User: Which surface of the guanylate cyclase domain-containing protein does this antibody Fv cover? These are the sequences I have, numbered sequentially along each chain.
Target: MQTELPTGTVTFLFTDVEESTRLLAELGTAEYAEALQGHRVVIRAALATHGGSEVDTQGDAFFCAFASARAAVACAETVQSSLAAGPIRVRIGIHTGEALVVDHHYVGID
Starting Fv, heavy chain (HC) and light chain (LC): VH: DVQLQESGPSLVKPSQTLSLTCSVTGDSISSDAWSWIRKFPGNRLEYMGYVNESGGAYYNPSLKSRISITRDTSKNQYYLDLNSVTTEDTATYYCANLKLSYWGQGTLVTVSA VL: DIVLTQSPATLSVTPGNSVSLSCRASQSLTIYFHWYQQKSHESPRLLIKYAKKLESGIPSRFRGRGRGTRFRLSINSVETEDFGMYFCQQNLISPWTFGGGTKLEIK

This is the structural model for those sequences.
Amino acid sequence: MQTELPTGTVTFLFTDVEESTRLLAELGTAEYAEALQGHRVVIRAALATHGGSEVDTQGDAFFCAFASARAAVACAETVQSSLAAGPIRVRIGIHTGEALVVDHHYVGID
Amino acid sequence: DVQLQESGPSLVKPSQTLSLTCSVTGDSISSDAWSWIRKFPGNRLEYMGYVNESGGAYYNPSLKSRISITRDTSKNQYYLDLNSVTTEDTATYYCANLKLSYWGQGTLVTVSA
Amino acid sequence: DIVLTQSPATLSVTPGNSVSLSCRASQSLTIYFHWYQQKSHESPRLLIKYAKKLESGIPSRFRGRGRGTRFRLSINSVETEDFGMYFCQQNLISPWTFGGGTKLEIK
Repeated sequence: MQTELPTGTVTFLFTDVEESTRLLAELGTAEYAEALQGHRVVIRAALATHGGSEVDTQGDAFFCAFASARAAVACAETVQSSLAAGPIRVRIGIHTGEALVVDHHYVGID
Repeated sequence: DVQLQESGPSLVKPSQTLSLTCSVTGDSISSDAWSWIRKFPGNRLEYMGYVNESGGAYYNPSLKSRISITRDTSKNQYYLDLNSVTTEDTATYYCANLKLSYWGQGTLVTVSA
Repeated sequence: DIVLTQSPATLSVTPGNSVSLSCRASQSLTIYFHWYQQKSHESPRLLIKYAKKLESGIPSRFRGRGRGTRFRLSINSVETEDFGMYFCQQNLISPWTFGGGTKLEIK
């Protein structure tokens, strides 16, 4: 999604994979990598559907921004329902705060 | 272990609501999510939706305006309601768990005037 | 929607011979891909989950291969109880979809 990052009052959505060490041990390296790629597909599709921006992705964690808390919550629900049948489960946190964008990065919000 | 059994009418008239029950034995329905799937004449399978462990439901977008999946944990049953049916809804309906590893026997529902 | 295209539509085989069935996806599924068998007058039965993992109770003559967009199901030394329909299924992107099926029949 080629969207500019929202500014002002922004709602952030964070994800990370639950029990990633255990899943890697159970599935093995090749299968875990494929499962993890599938979960990224799910999250990115949900962002596109709900108008979210992918701010950063490191390993198995996503950091996303929304202009609306309602959109962020709807996105979280879509992610959880889409992943329900698969091997990867995620924790999702949502936080609303004031944010500025400088050099394509948020300042003042962690 | 886990067994699923569909029940309900085999004949429904157009414009009516198709209502089916899935009875689950061998496990509590609170411990999993539960699906409805249908198979049309000609062997086409369609995933309809599921109800999760908290009672939230998720539906195939093609059915979202007409479908309701609910549950009753005290009876260990979950339900399909499909509103405003047409002859195109004639199919064999299956209940199954979310990961589709346990299936009911299926029940044929014919929609005919 | 993700389209799963199964081939061939019908496969005739003499018991004892080996066969292979194909399923192609319209986009990458990674390993969010499964195989089911449905015999006449029975409900579907899960055979293989996550492309390659044999479900408990399924004979070892069944084997799944593939990832991404191309998947195969092999049956070594087909037995008479193996005749019926085989369906592939994806659960990566909603709505979750099935292939059109391959009928395995006696030659």

Model: It covers a mostly helical surface, plus the loop at A85-I88. HC Y50, Y58, L98 and K99 sit over the target's S81, A84 and A85. LC T30, I31, Y32 and K52 line the stretch from E31 to G38, with R67 at E34. LC L92 and I93 reach the nonpolar V41 and V42, while LC Y50 and W96 meet the loop. All structures and binding outcomes here are computed, not measured.

User: Start with LC Y50M/L92W. What happens?

Model: The variant ranks far worse than the running best, which is still the starting design. Y50 packs on the target's P87 and its side chain hydrogen-bonds to the backbone of A85; L92 packs on G38, V41 and V42. Neither replacement settles into a reliable modelled position. W is much bulkier than L, which may crowd that pocket, but the edits come together, so blame can't be assigned.

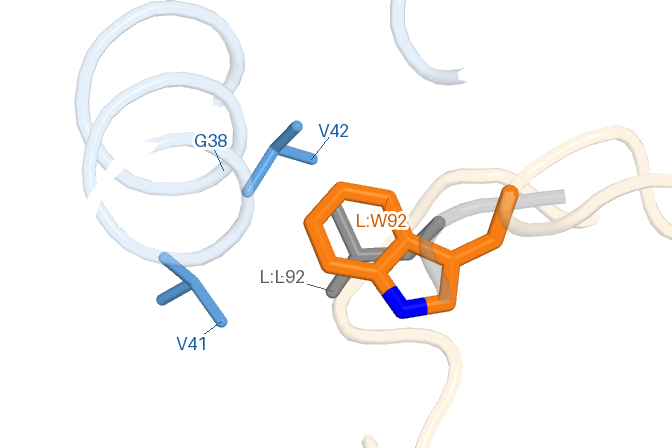
LC L92W beside the target's G38, V41 and V42, with the old side chain gray, the new one orange and the target residues blue. Each close-up shows one of several predicted models, with close polar atoms joined by dashes; the text counts only contacts that most of the models share.

User: And LC W96L on its own?

Model: It ranks worse, so W96 stays. L96 still touches the target's A85, but HC K99 loses its packing there and LC Y50 loses its hydrogen bond to the A85 backbone. The side chain of LC N91 gains a bond to that same backbone. Probably L, smaller and not aromatic, covers A85 less well.

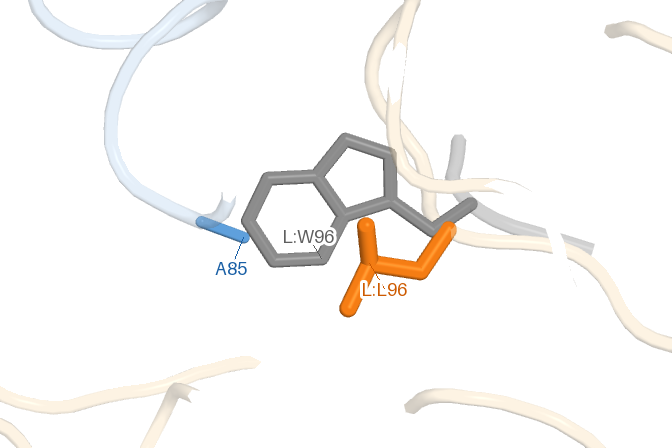
LC W96L at the target's A85.

User: Next is HC Y58N/L98I with LC N91R/L92F.

Model: Binding is predicted to be far worse, and the running best is unchanged. Before the edits, HC Y58 packs on the target's S81, HC L98 on A84 and A85, and LC L92 on G38, V41 and V42, while LC N91 only grazes S82 and A85. The new side chains have no dependable placement. R91 adds bulk and charge beside a small alanine, a possible problem, though any of the edits could be responsible.

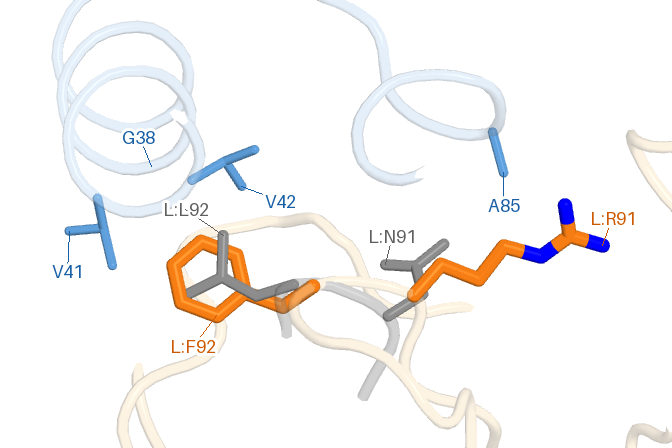
LC L92F and N91R, with the target's G38, V41, V42 and A85.

User: What about HC L98E with LC I93R?

Model: This variant also ranks far worse and is dropped. HC L98 rests on the target's A84 and A85, and LC I93 on V41. The model can't place E98 or R93 with confidence. Both edits put a charge where a nonpolar side chain met nonpolar residues, a likely cost, but their effects can't be separated.

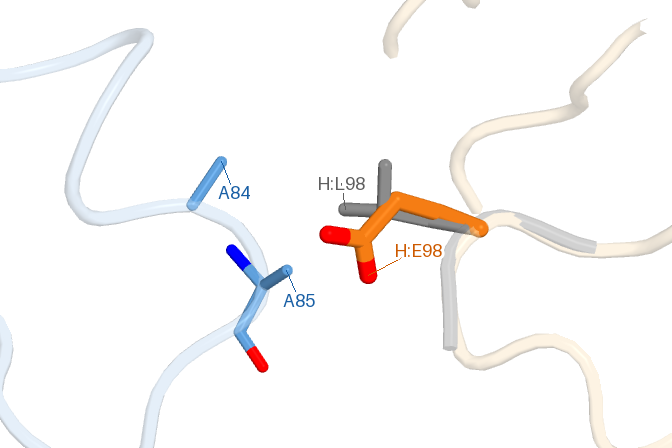
HC L98E near the target's A84 and A85.

User: Then HC L98W/LC Y50H?

Model: Far worse again, by prediction; the starting design remains the running best. The edits replace L98's packing on the target's A84 and A85, and Y50's contacts with P87 and the A85 backbone, with side chains whose positions are uncertain. W98 may simply be too large for this spot, though H50 could share the blame.

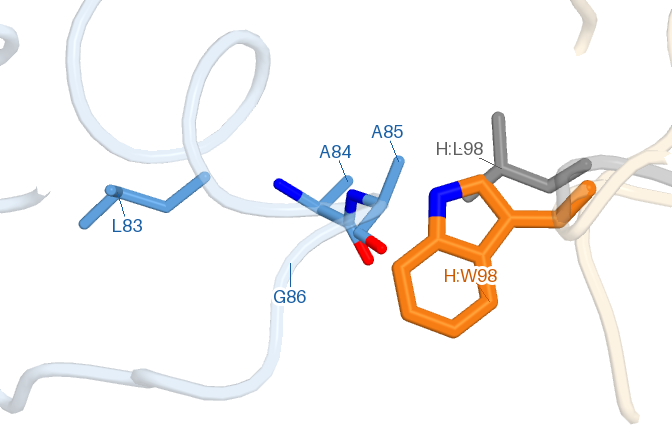
HC L98W near the target's L83, A84, A85 and G86.

User: How does LC S94V do?

Model: It is predicted to improve binding, and V94 is carried forward. S94 has no steady contact with the target. V94 packs on the target's S81 and S82, and its backbone hydrogen-bonds to S82. Elsewhere, HC Y50 now packs on A84 and LC K53 forms a salt bridge with E31, while T30 and I31 give up some packing. V's larger nonpolar side chain probably makes better use of this position.

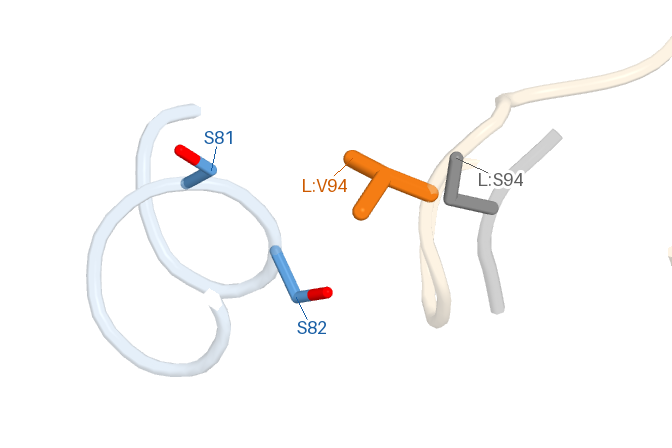
LC S94V at the target's S81 and S82.

User: With V94 in place, what does LC I93M do?

Model: It ranks about level with the running best, so I93 stays. I93 only skims the target's V41, V42, A45 and S82; M93 packs on V42 and A45, while LC K53 loses its packing on E31. One nonpolar side chain replaces another, which may be why little changes.

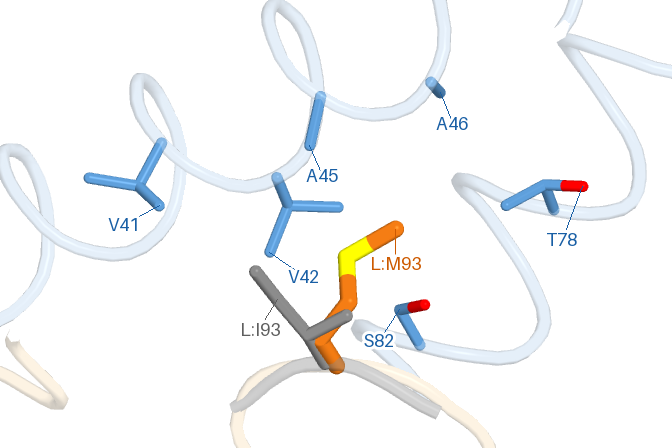
LC I93M among the target's V41, V42, A45, A46, T78 and S82.

User: Does HC L98Y fit?

Model: No: it ranks far worse, and L98 is kept. As a single edit, this result belongs to position 98 alone. L98 packs on the target's A84 and A85, whereas Y98 has no trustworthy pose. Y's larger, aromatic side chain is probably too much for the space.

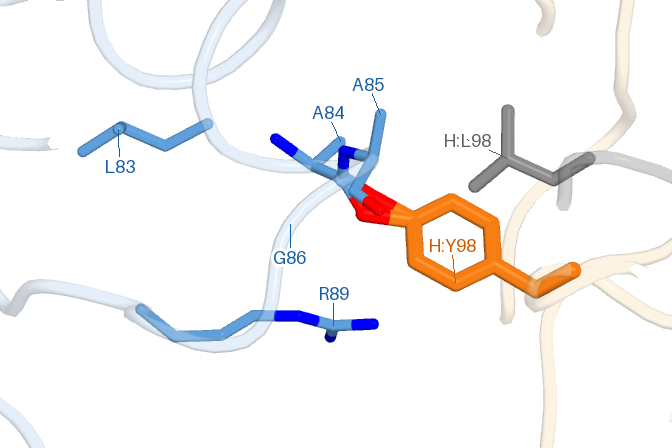
HC L98Y near the target's L83, A84, A85, G86 and R89.

User: Now HC Y50W/L98F with LC Y32R/L92Y.

Model: That combination is predicted to impair binding severely, and none of it is kept. HC Y50 hydrogen-bonds through its side chain to the backbone of the target's S81 and packs on A84. LC Y32 does likewise with A35, also packing on A35, G38 and P87. HC L98 and LC L92 supply nonpolar contacts. No replacement is placed confidently. Swapping the aromatic Y32 for a charged R may hurt, but the variant can't isolate that.

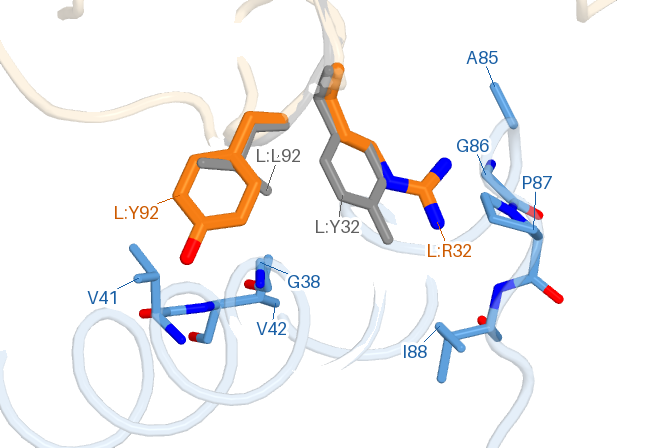
LC Y32R and L92Y, with the target's G38, V41, V42, A85, G86, P87 and I88.

User: What if LC W96 becomes Y?

Model: W96Y ranks about the same, so W96 stays for now. Y96 keeps the packing on the target's A85, adds S82, and hydrogen-bonds through its side chain to the backbone of S81, S82 and A85. LC N91 also packs on A85. Y seems able to replace W because it is aromatic too; the contacts don't explain why the added bonds bring no predicted gain.

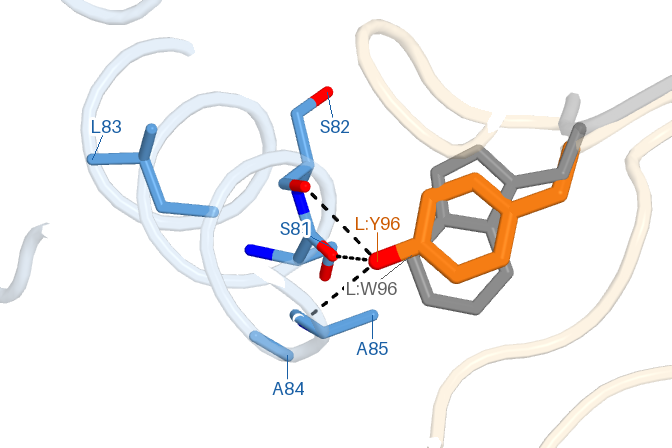
LC W96Y near the target's S81, S82, L83, A84 and A85.

User: Try HC Y58Q/K99V with LC I31Y/L92V.

Model: The variant ranks far worse, leaving the running best as it was. Y58 packs on the target's S81, K99 on A85, I31 on E34, and L92 on G38, V41 and V42. The model is unsure where all the new side chains go. V92 is smaller than L and may fill less of its pocket, but the other edits are equally open to suspicion.

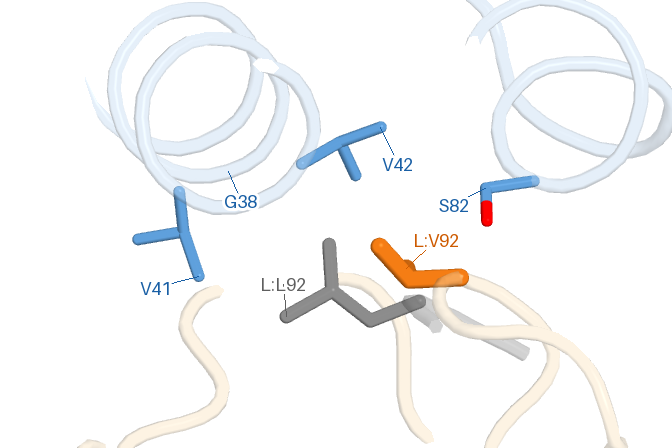
LC L92V near the target's G38, V41, V42 and S82.

User: And HC L98V together with LC W96Y?

Model: Together they rank better, and both are carried forward. V98 keeps L98's packing on the target's A84 and A85, and Y96 makes the contacts it made when tried alone. HC E53 gains a salt bridge with R89, and the side chain of HC K99 bonds to the backbone of A85 and G86. As W96Y alone is level, V98 probably matters, by itself or in partnership with Y96; its small nonpolar side chain suits the alanines.

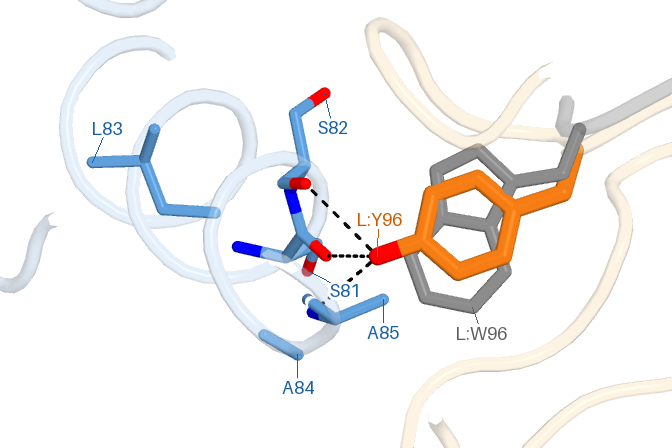
LC W96Y near the target's S81, S82, L83, A84 and A85.

User: From there, LC V94F/Y96S?

Model: Predicted binding becomes far worse, so V94 and Y96 remain. F94 still packs on the target's S81 and S82 but loses the backbone hydrogen bond to S82. S96 has no steady contact, and HC K99 loses its bonds to A85 and G86. New contacts by LC I31, Y32 and Y50 don't compensate. S is probably too small to replace Y96, though F94 may contribute.

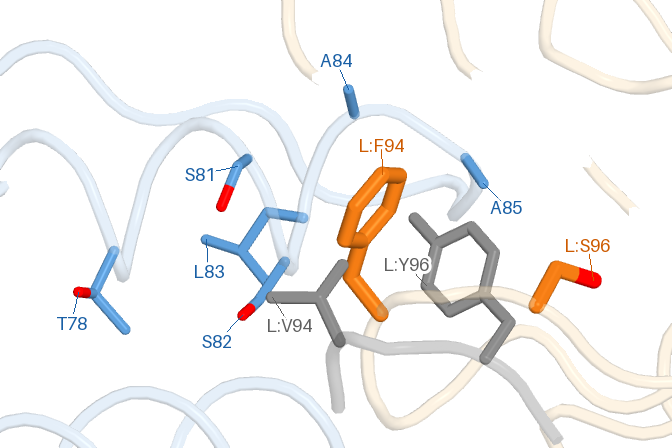
LC Y96S and V94F near the target's T78, S81, S82, L83, A84 and A85.

User: What about LC Y50L/K53R/N91V/I93M?

Model: This set ranks better, and all of it joins the running best. L50 keeps the packing on the target's P87, and V91 that on A85. R53 keeps K53's salt bridge with E31, adds packing on L27, and hydrogen-bonds through its side chain to the backbone of E26. M93 packs on V41, V42 and A45. HC K99 loses its hydrogen bonds to A85 and G86. R53's extra contacts may help, but credit belongs to the group.

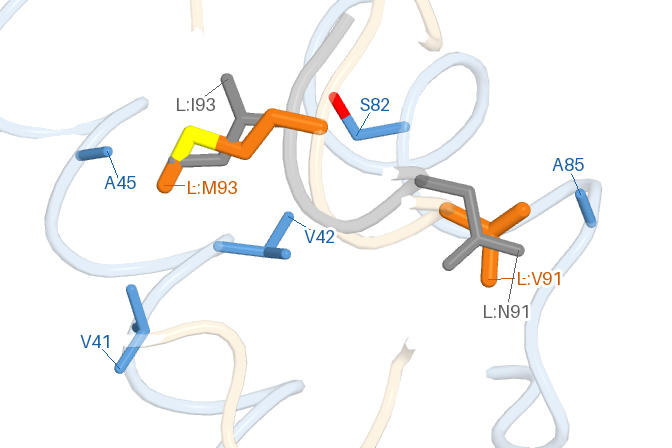
LC I93M and N91V near the target's V41, V42, A45, S82 and A85.

User: And LC T30S/I31N?

Model: That pair comes out about even, so T30 and I31 are retained. T30 hydrogen-bonds to the backbone of the target's E34 and packs on Q37 and G38; S30 merely grazes them. I31 packs on E31 and E34, while N31 keeps E34 and its side chain bonds to the E31 backbone. That new polar contact may offset what S30 loses.

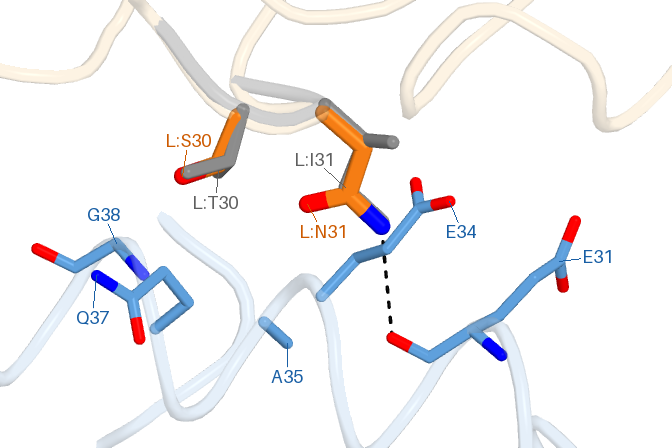
LC I31N and T30S near the target's E31, E34, A35, Q37 and G38.

User: So which design finishes on top, and what does this target want?

Model: The overall best carries HC L98V and LC Y50L/K53R/N91V/I93M/S94V/W96Y, and is predicted to bind far better than the starting design.
Final Fv, heavy and light chains: VH: DVQLQESGPSLVKPSQTLSLTCSVTGDSISSDAWSWIRKFPGNRLEYMGYVNESGGAYYNPSLKSRISITRDTSKNQYYLDLNSVTTEDTATYYCANVKLSYWGQGTLVTVSA VL: DIVLTQSPATLSVTPGNSVSLSCRASQSLTIYFHWYQQKSHESPRLLIKLAKRLESGIPSRFRGRGRGTRFRLSINSVETEDFGMYFCQQVLMVPYTFGGGTKLEIK

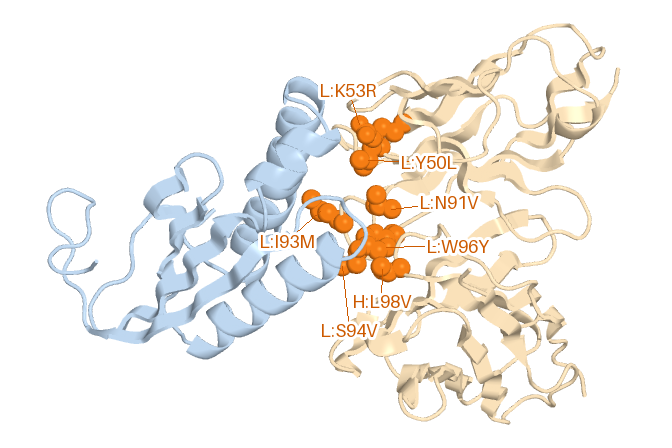
The whole final complex, with the target pale blue, the binder pale orange and the side chains that differ from the start as orange spheres.

User: Which lessons carry over?

Model: At HC 98, over the target's A84 and A85, the predictions favor a small nonpolar side chain: V does well alongside LC Y96, Y fails alone, and E, W, F and I all sit in failed combinations. LC 96 wants an aromatic: W and Y rank level, L ranks worse, and S fails alongside F94. At LC 94, V beats S.

LC L92 is best left alone near G38 and V42, since W, F, Y and V all appear in failed sets, though none was tested singly. LC 93 accepts I or M; R there is suspect. Near the target's E31, a positive LC 53 looks useful, with R favored only as part of a group. LC 50 tolerates L in that same group, while M and H occur in failures.

HC Y50 and Y58 and LC Y32 keep their contacts in the final model, and the variants replacing them fail, always with other edits present. LC 30 and 31 look more forgiving, at least to S and N together. Above all, avoid bulk at HC 98, and be wary of placing charge against the nonpolar patches.